# Designing a minibinder for a DUF7344 protein

The target is a DUF7344 domain-containing protein from Halobacteria.

Target sequence: MLDQILDALAQQRRRRILIALATDNPRHEDEFNSENEALNRSRSRNYHVHLPKLADAGFIEWDQEENTVMRGPRFEEIQPFLELVEEYEDTSSDDGPEY

Starting binder: SPPPLTKRDLRKLADKIEQAADGELNMAEAKATVREILRVMRDHPEDLSVEIFNGLLLGGVMVKFMIKNGGKASPESKAMMREAVTMIREALAQ

Predicted complex (target, then binder):
């Protein structure tokens, strides 16, 4: 479990998704796209990389029919780690490594 | 602008996390350690490898849990602090 938590938090977009869900649940999928990705799911890294990765680990649930992202069954396991990084995420860079 | 981050700075943070696991950090020192970890992650994101970032994050979270629990840590929590120390030290040895 720890390796999955650290892997989820290694990338800024995944941290932003999780922090947003800690504040307000559920969220619309489009809240997490960059401006240039908002209208084209085929090019969205959130659709192809970040949401699937978080969902596979169980930290979120992703309803692709309703374009809704919500806390997953394992969200409580990662939530304490999010409290530490919340202040850190005030910078806006999406150039970080994409895993 | 913040001064450059050094390997010595990161070793000192790893040492503090280890002291927390060993029960050698008082409450004020534990709080200062968490503040410094957050400051390093905020001010020096380009200087942190993934493994050092993950080690600081894990160590910071576990020390923060210890603070919230009145300075007490379970054996499992201590083991996680020591894992964070190993991650940082092994990354710095590269």
């Amino acid at each position: 479990m720890l390796d999955q938590i650290l892997d989820a938090l290694a990338q800024q977009r995944r941290r932003r998704i999780l922090i947003a869900l800690a504040t307000d649940n559920p969220r619309h999928e489009d809240e997490f796209n960059s401006e240039n990705e908002a209208l084209n799911r085929s090019r969205s890294r959130n659709y192809h990389v970040h949401l699937p990765k978080l969902a596979d680990a169980g930290f979120i649930e992703w309803d692709q029919e309703e374009n809704t992202v919500m806390r997953g069954p394992r969200f409580e396991e990662i939530q304490p780690f999010l409290e530490l990084v919340e202040e850190y995420e005030d910078t806006s860079s999406d150039d970080g490594p994409e895993y | 602008s913040p001064p450059p981050l050094t390997k010595r700075d990161l070793r000192k943070l790893a040492d503090k996390i280890e002291q927390a696991a060993d029960g050698e950090l008082n409450m004020a020192e534990a709080k200062a350690t968490v503040r410094e970890i957050l400051r390093v992650m905020r001010d020096h994101p380009e200087d942190l490898s993934v493994e050092i970032f993950n080690g600081l994050l894990l160590g910071g979270v576990m020390v923060k849990f210890m603070i919230k629990n009145g300075g007490k840590a379970s054996p499992e929590s201590k083991a996680m602090m020591r894992e964070a120390v190993t991650m940082i030290r092994e990354a710095l040895a590269q």

All structures and outcomes here are computed by a prediction model, with nothing measured in an assay.

## Round 1

What do Arg42→His and Pro45→Leu do in binder helix 2?

They are predicted to be harmful, so the start remains the working design. Neither version can be placed reliably on the target, leaving no contacts to explain why.

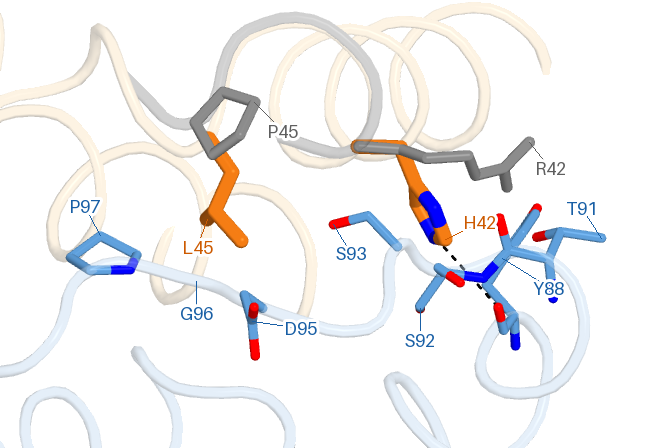
Arg42→His and Pro45→Leu near target Tyr88 and Pro97, with the old binder overlaid on the new pose (old side chains gray, new orange, target blue). The close-ups each come from a single predicted structure, whose polar contacts are dashed; the description keeps to bonds found in a majority of the models.

## Round 2

How does Lys12→Arg in helix 1 fare with Asn54→Ala, Phe65→Glu and Lys68→Gln in helix 3?

The set is predicted to be harmful and is dropped. Helix 3 loses an aromatic ring and becomes more negative, but with docking still uncertain, the cause is unknown.

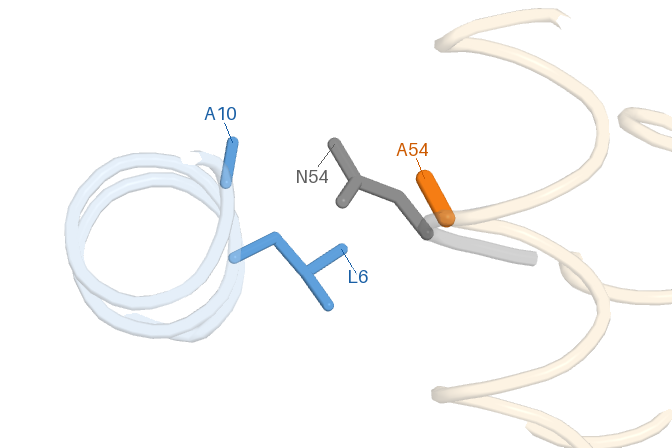
Asn54→Ala near target Leu6 and Ala10.

## Round 3

What about Leu56→Val and Val61→Met in helix 3, plus Met87→Phe in helix 4?

These mutations are predicted to be harmful and are discarded. They reshape hydrophobic side chains without producing a trustworthy interface to interpret.

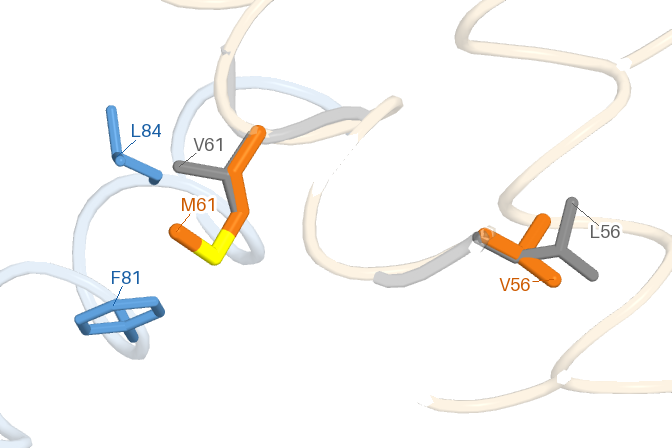
Val61→Met and Leu56→Val with target Phe81 and Leu84, the old binder overlaid on the new pose.

## Round 4

What happens when Arg42→Met in helix 2 joins Asn54→His, Leu58→Phe and Val61→Ala in helix 3?

This too is predicted to be harmful, and the working design stands. The binder's placement remains too doubtful to suggest a reason.

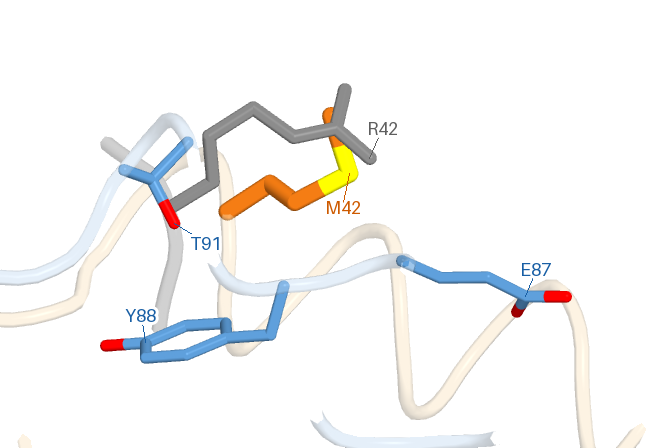
Arg42→Met near target Glu87, Tyr88 and Thr91.

## Round 5

What comes of Asn54→Ser in helix 3 and Met80→Asn in helix 4?

The pair is predicted to be helpful and enters the working design. The binder now has a credible placement, with Ser54 grazing target Leu6 and Asn80 resting against target Leu2. Smaller side chains may let it settle against this target helix, though neither mutation can be credited alone.

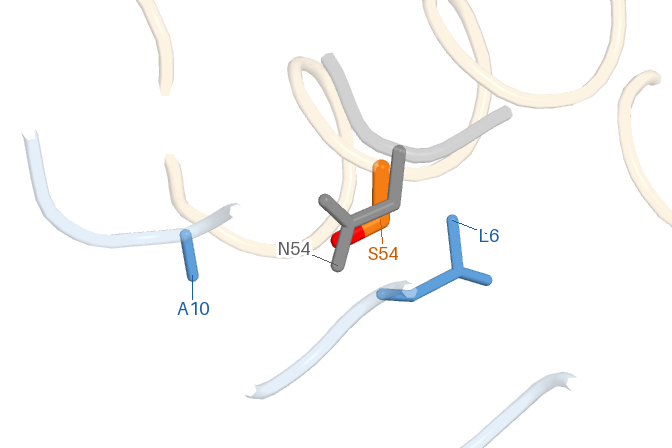
Asn54→Ser near target Leu6 and Ala10.

## Round 6

How do Leu38→Ile, Leu58→Ile and Asn80→Met, in helices 2, 3 and 4 respectively, affect the design?

They are predicted to be very harmful and are dropped. Beforehand, binder Leu38 meets target Leu84, Glu87 and Tyr88, Leu58 meets target Leu2, Leu6 and Phe81, and Asn80 meets target Leu2. Afterward, reliable docking is gone. Isoleucine branches near the backbone and may fit these helical sites poorly, or the restored methionine may be responsible.

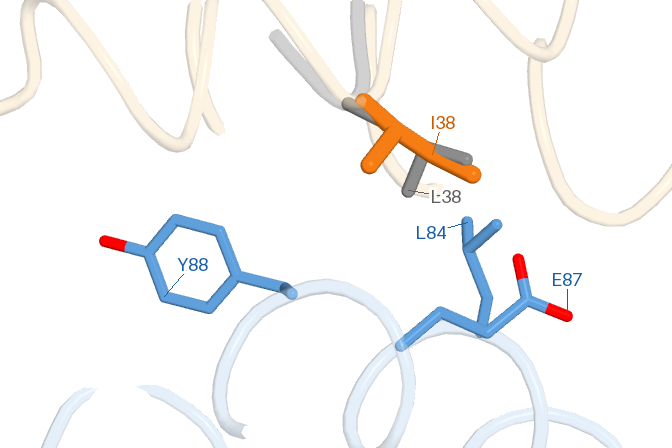
Leu38→Ile beside target Leu84, Glu87 and Tyr88.

## Round 7

What if helix 3 takes Leu58→Val and Lys64→Thr?

The change is predicted to be very harmful and is rejected. The model can no longer place the binder with confidence. Valine has less reach toward target Leu2, Leu6 and Phe81, and threonine cannot replace Lys64's salt bridge to target Glu87. Either loss could matter.

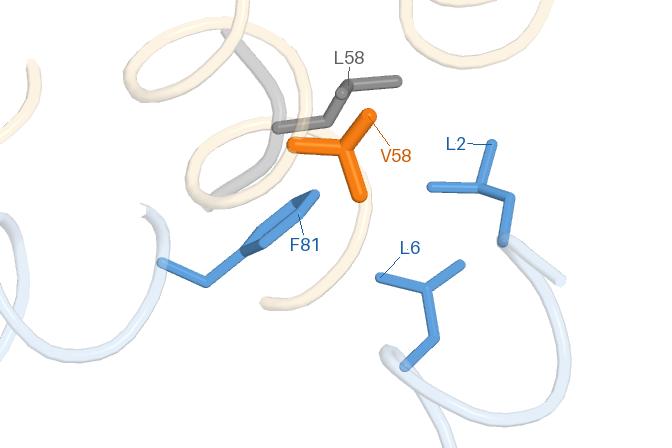
Leu58→Val beside target Leu2, Leu6 and Phe81.

## Round 8

What follows from Lys31→Arg and Val34→Leu in helix 2, with Ser77→Asn in helix 4?

The trio is predicted to be helpful and is kept. Where Lys31 has no lasting contact, Arg31 lies against the target's terminal Tyr99 and hydrogen-bonds to its backbone. Val34 only brushes target Leu84, whereas the longer Leu34 also meets Tyr99. Binder position 77 has no stable partner either way. Holding the target's tail plausibly explains the gain.

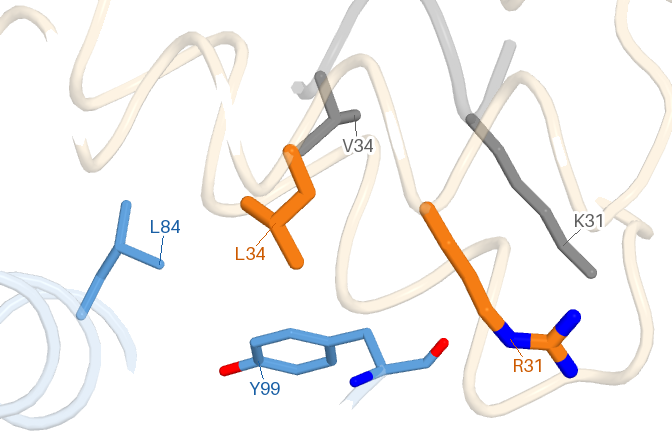
Val34→Leu and Lys31→Arg with target Leu84 and Tyr99.

## Round 9

How do Arg31→Met, Leu38→Trp and Arg42→Met in helix 2 fare alongside Phe65→Tyr in helix 3?

Together they are predicted to be very harmful, so none is kept. Docking becomes uncertain. In the working design, Arg31 holds target Tyr99, Leu38 touches target Leu84, Tyr88 and Pro97, Arg42 touches target Tyr88, and Phe65 covers target Pro80. Tryptophan may crowd its site, and methionine lacks arginine's hydrogen-bonding group, but the effects cannot be separated.

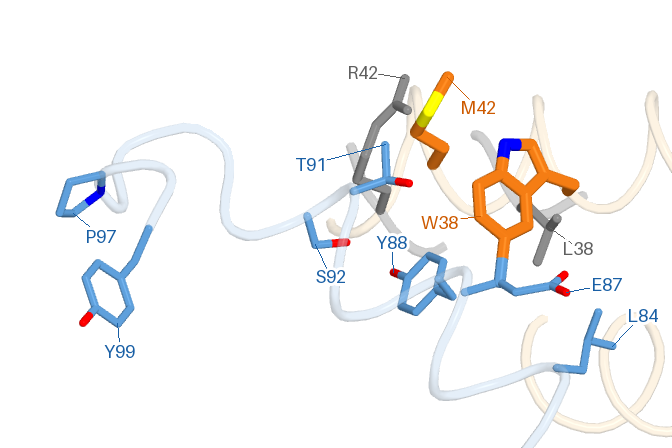
Leu38→Trp and Arg42→Met near target Leu84, Tyr88 and Pro97.

## Round 10

What does Phe53→Tyr do alone in helix 3?

It is predicted to be helpful and joins the working design. Phenylalanine rests against target Arg15 and Tyr88. Tyrosine stays against Arg15 and hydrogen-bonds to both, so the gain likely comes from its hydroxyl finding polar partners.

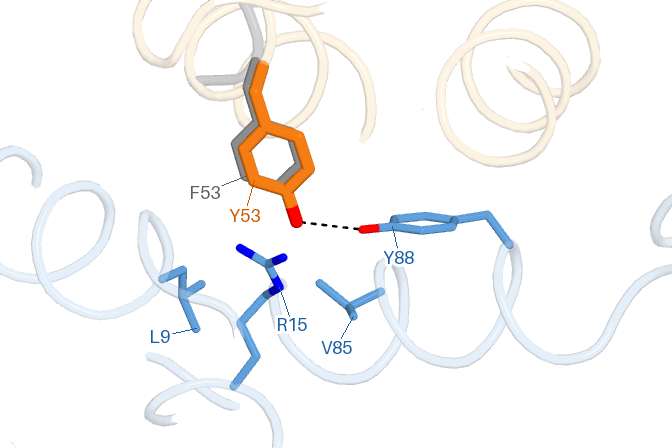
Phe53→Tyr beside target Arg15 and Tyr88.

## Round 11

What about Lys12→Arg in helix 1, Met41→Leu in helix 2 and the reversal Tyr53→Phe?

The combination is predicted to be harmless, with no real gain, so the working design stays. Binder position 12 makes no lasting contact, and either residue at 41 meets target Tyr88. Phe53 gives up both hydrogen bonds but still touches target Arg15. The other mutations may offset that loss.

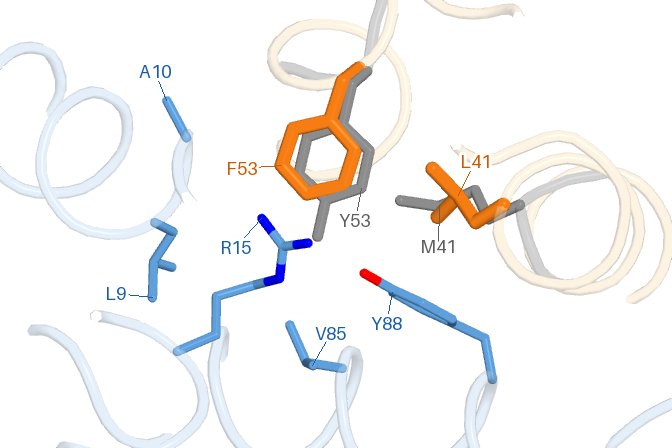
Tyr53→Phe and Met41→Leu near target Arg15 and Tyr88.

## Round 12

What happens with Arg31→Lys and Met41→Leu in helix 2, Ser54→Ala in helix 3 and Asn80→Met in helix 4?

This set is predicted to be very harmful and is discarded. The contacts explain little: the four positions keep their respective target partners, Tyr99, Tyr88, Leu6 and Leu2, and Met80 even touches Leu2 more fully. Elsewhere, binder Leu38 loses target Glu87. Asn80→Met also features in round 6, making it a suspect, though never an isolated one.

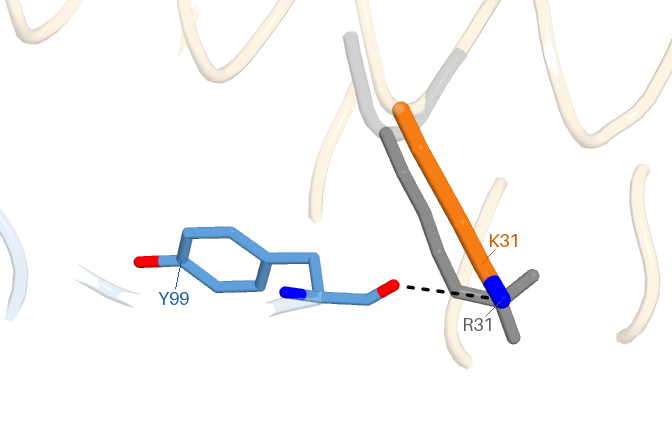
Arg31→Lys beside target Tyr99.

## Round 13

How do Glu29→Gln, Met41→Leu and Pro45→Gly in helix 2 combine with Tyr53→Phe?

They are predicted to be helpful, and all four are carried forward. Leu41 keeps the contact with target Tyr88, Phe53 again gives up the hydrogen bonds, and binder positions 29 and 45 have no stable partners before or after. Elsewhere, binder Arg35 gains target Tyr99 and Glu46 forms a salt bridge with target Arg15, while Leu38 loses target Glu87.

Round 11 shares the mutations at 41 and 53, which points toward 29 or 45 as the difference. Perhaps replacing the rigid proline lets neighboring Glu46 reach its partner.

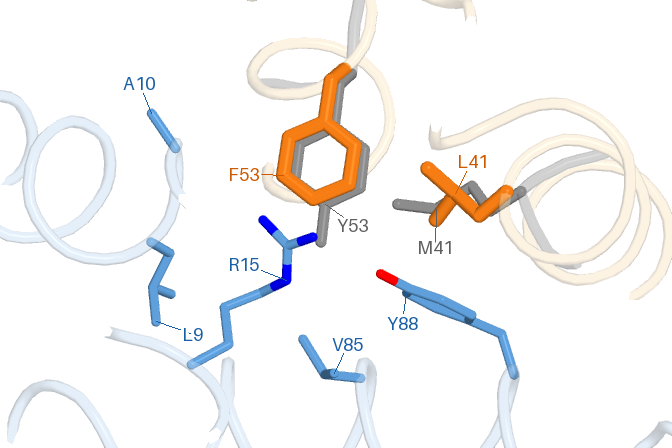
Tyr53→Phe and Met41→Leu with target Leu9, Arg15 and Tyr88.

## Round 14

What do Leu57→Phe and Phe65→His do in helix 3?

The pair is predicted to be very harmful and is dropped. Phe57 keeps leucine's contacts with target Leu9, Phe81 and Leu84 and adds Val85 and Tyr88. However, His65 and binder Val61 lose target Pro80, Leu58 loses target Phe81, and Arg35 loses target Tyr99. Binder Glu83 also approaches the like-charged target Asp3. The larger ring at 57 may shift the binder, or histidine may be too polar to cover the proline.

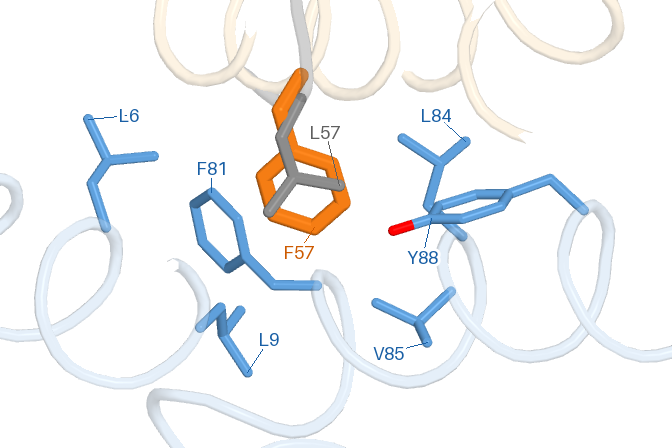
Leu57→Phe among target Leu9, Phe81, Leu84, Val85 and Tyr88.

## Round 15

What is the effect of Leu38→Gln in helix 2?

This single mutation is predicted to be very harmful, so leucine stays. Glutamine still meets target Leu84 and Tyr88 and adds a hydrogen bond to Glu87, while binder Glu46 gains target Gln12. Yet binder Arg31, Leu34 and Arg35 all lose their packing against target Tyr99. A polar group in this hydrophobic site seems to unsettle the nearby tail, costing more than the hydrogen bond returns.

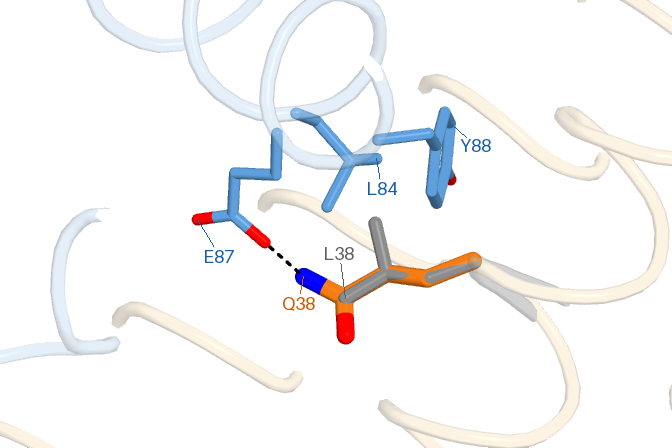
Leu38→Gln beside target Leu84, Glu87 and Tyr88, the old binder overlaid on the new pose.

## Round 16

What results from Leu41→Val and Arg42→Asn in helix 2, with Val50→Leu and Phe65→Trp in helix 3?

The group is predicted to be very harmful and is rejected. Beforehand, Leu41 and Arg42 lean on target Tyr88, Val50 grazes target Ala10, and Phe65 covers target Pro80. Afterward, no dependable placement remains. The shorter side chains may miss Tyr88, or the larger ones may crowd their sites.

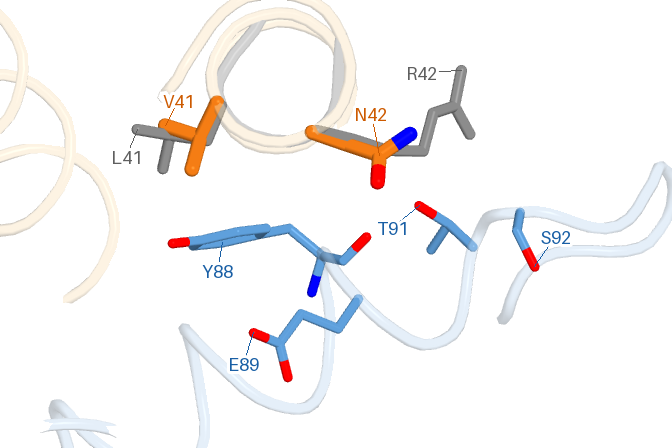
Arg42→Asn and Leu41→Val near target Tyr88 and Glu89, the variant overlaid on the earlier pose.

## What this target wants

The best design comes from round 13 and is predicted to be far better than the start. It carries Glu29→Gln, Lys31→Arg, Val34→Leu, Met41→Leu, Pro45→Gly, Asn54→Ser, Ser77→Asn and Met80→Asn.

Final binder: SPPPLTKRDLRKLADKIEQAADGELNMAQARATLREILRVLRDHGEDLSVEIFSGLLLGGVMVKFMIKNGGKASPENKANMREAVTMIREALAQ

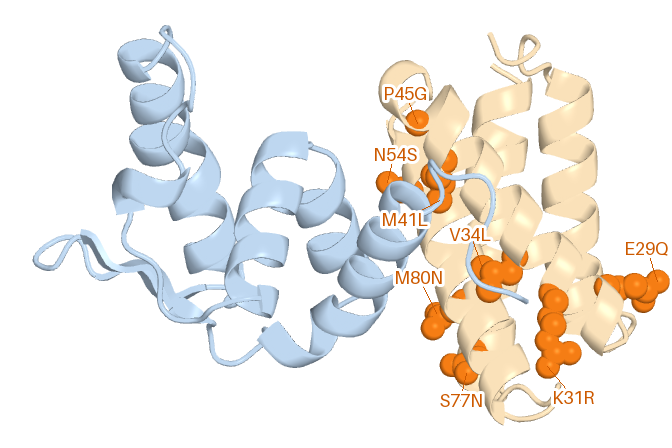
The final complex, with the target pale blue, the binder pale orange and side chains that differ from the start as orange spheres.

The predictions favor a hydrophobic center of moderately sized side chains. Binder Leu57, Leu58 and Val61 cover target Leu2, Leu6, Leu9, Phe81 and Leu84. Binder Leu38, Leu41 and Arg42 gather around target Tyr88, and Phe65 covers target Pro80.

Around that center, they favor binder Arg31, Leu34 and Arg35 holding target Tyr99, salt bridges from Glu46 to target Arg15 and from Lys64 to target Glu87, and compact, polar Ser54 and Asn80 beside target Leu6 and Leu2. An aromatic ring at binder position 53 suits target Arg15, with tyrosine helpful on its own but not essential.

The clearest thing to avoid is glutamine at binder position 38. Less certainly, since these come only in combinations, the predictions disfavor isoleucine or valine at 58, extra bulk at 38 or 57, methionine at 80, and replacing Arg42, Lys64 or Phe65.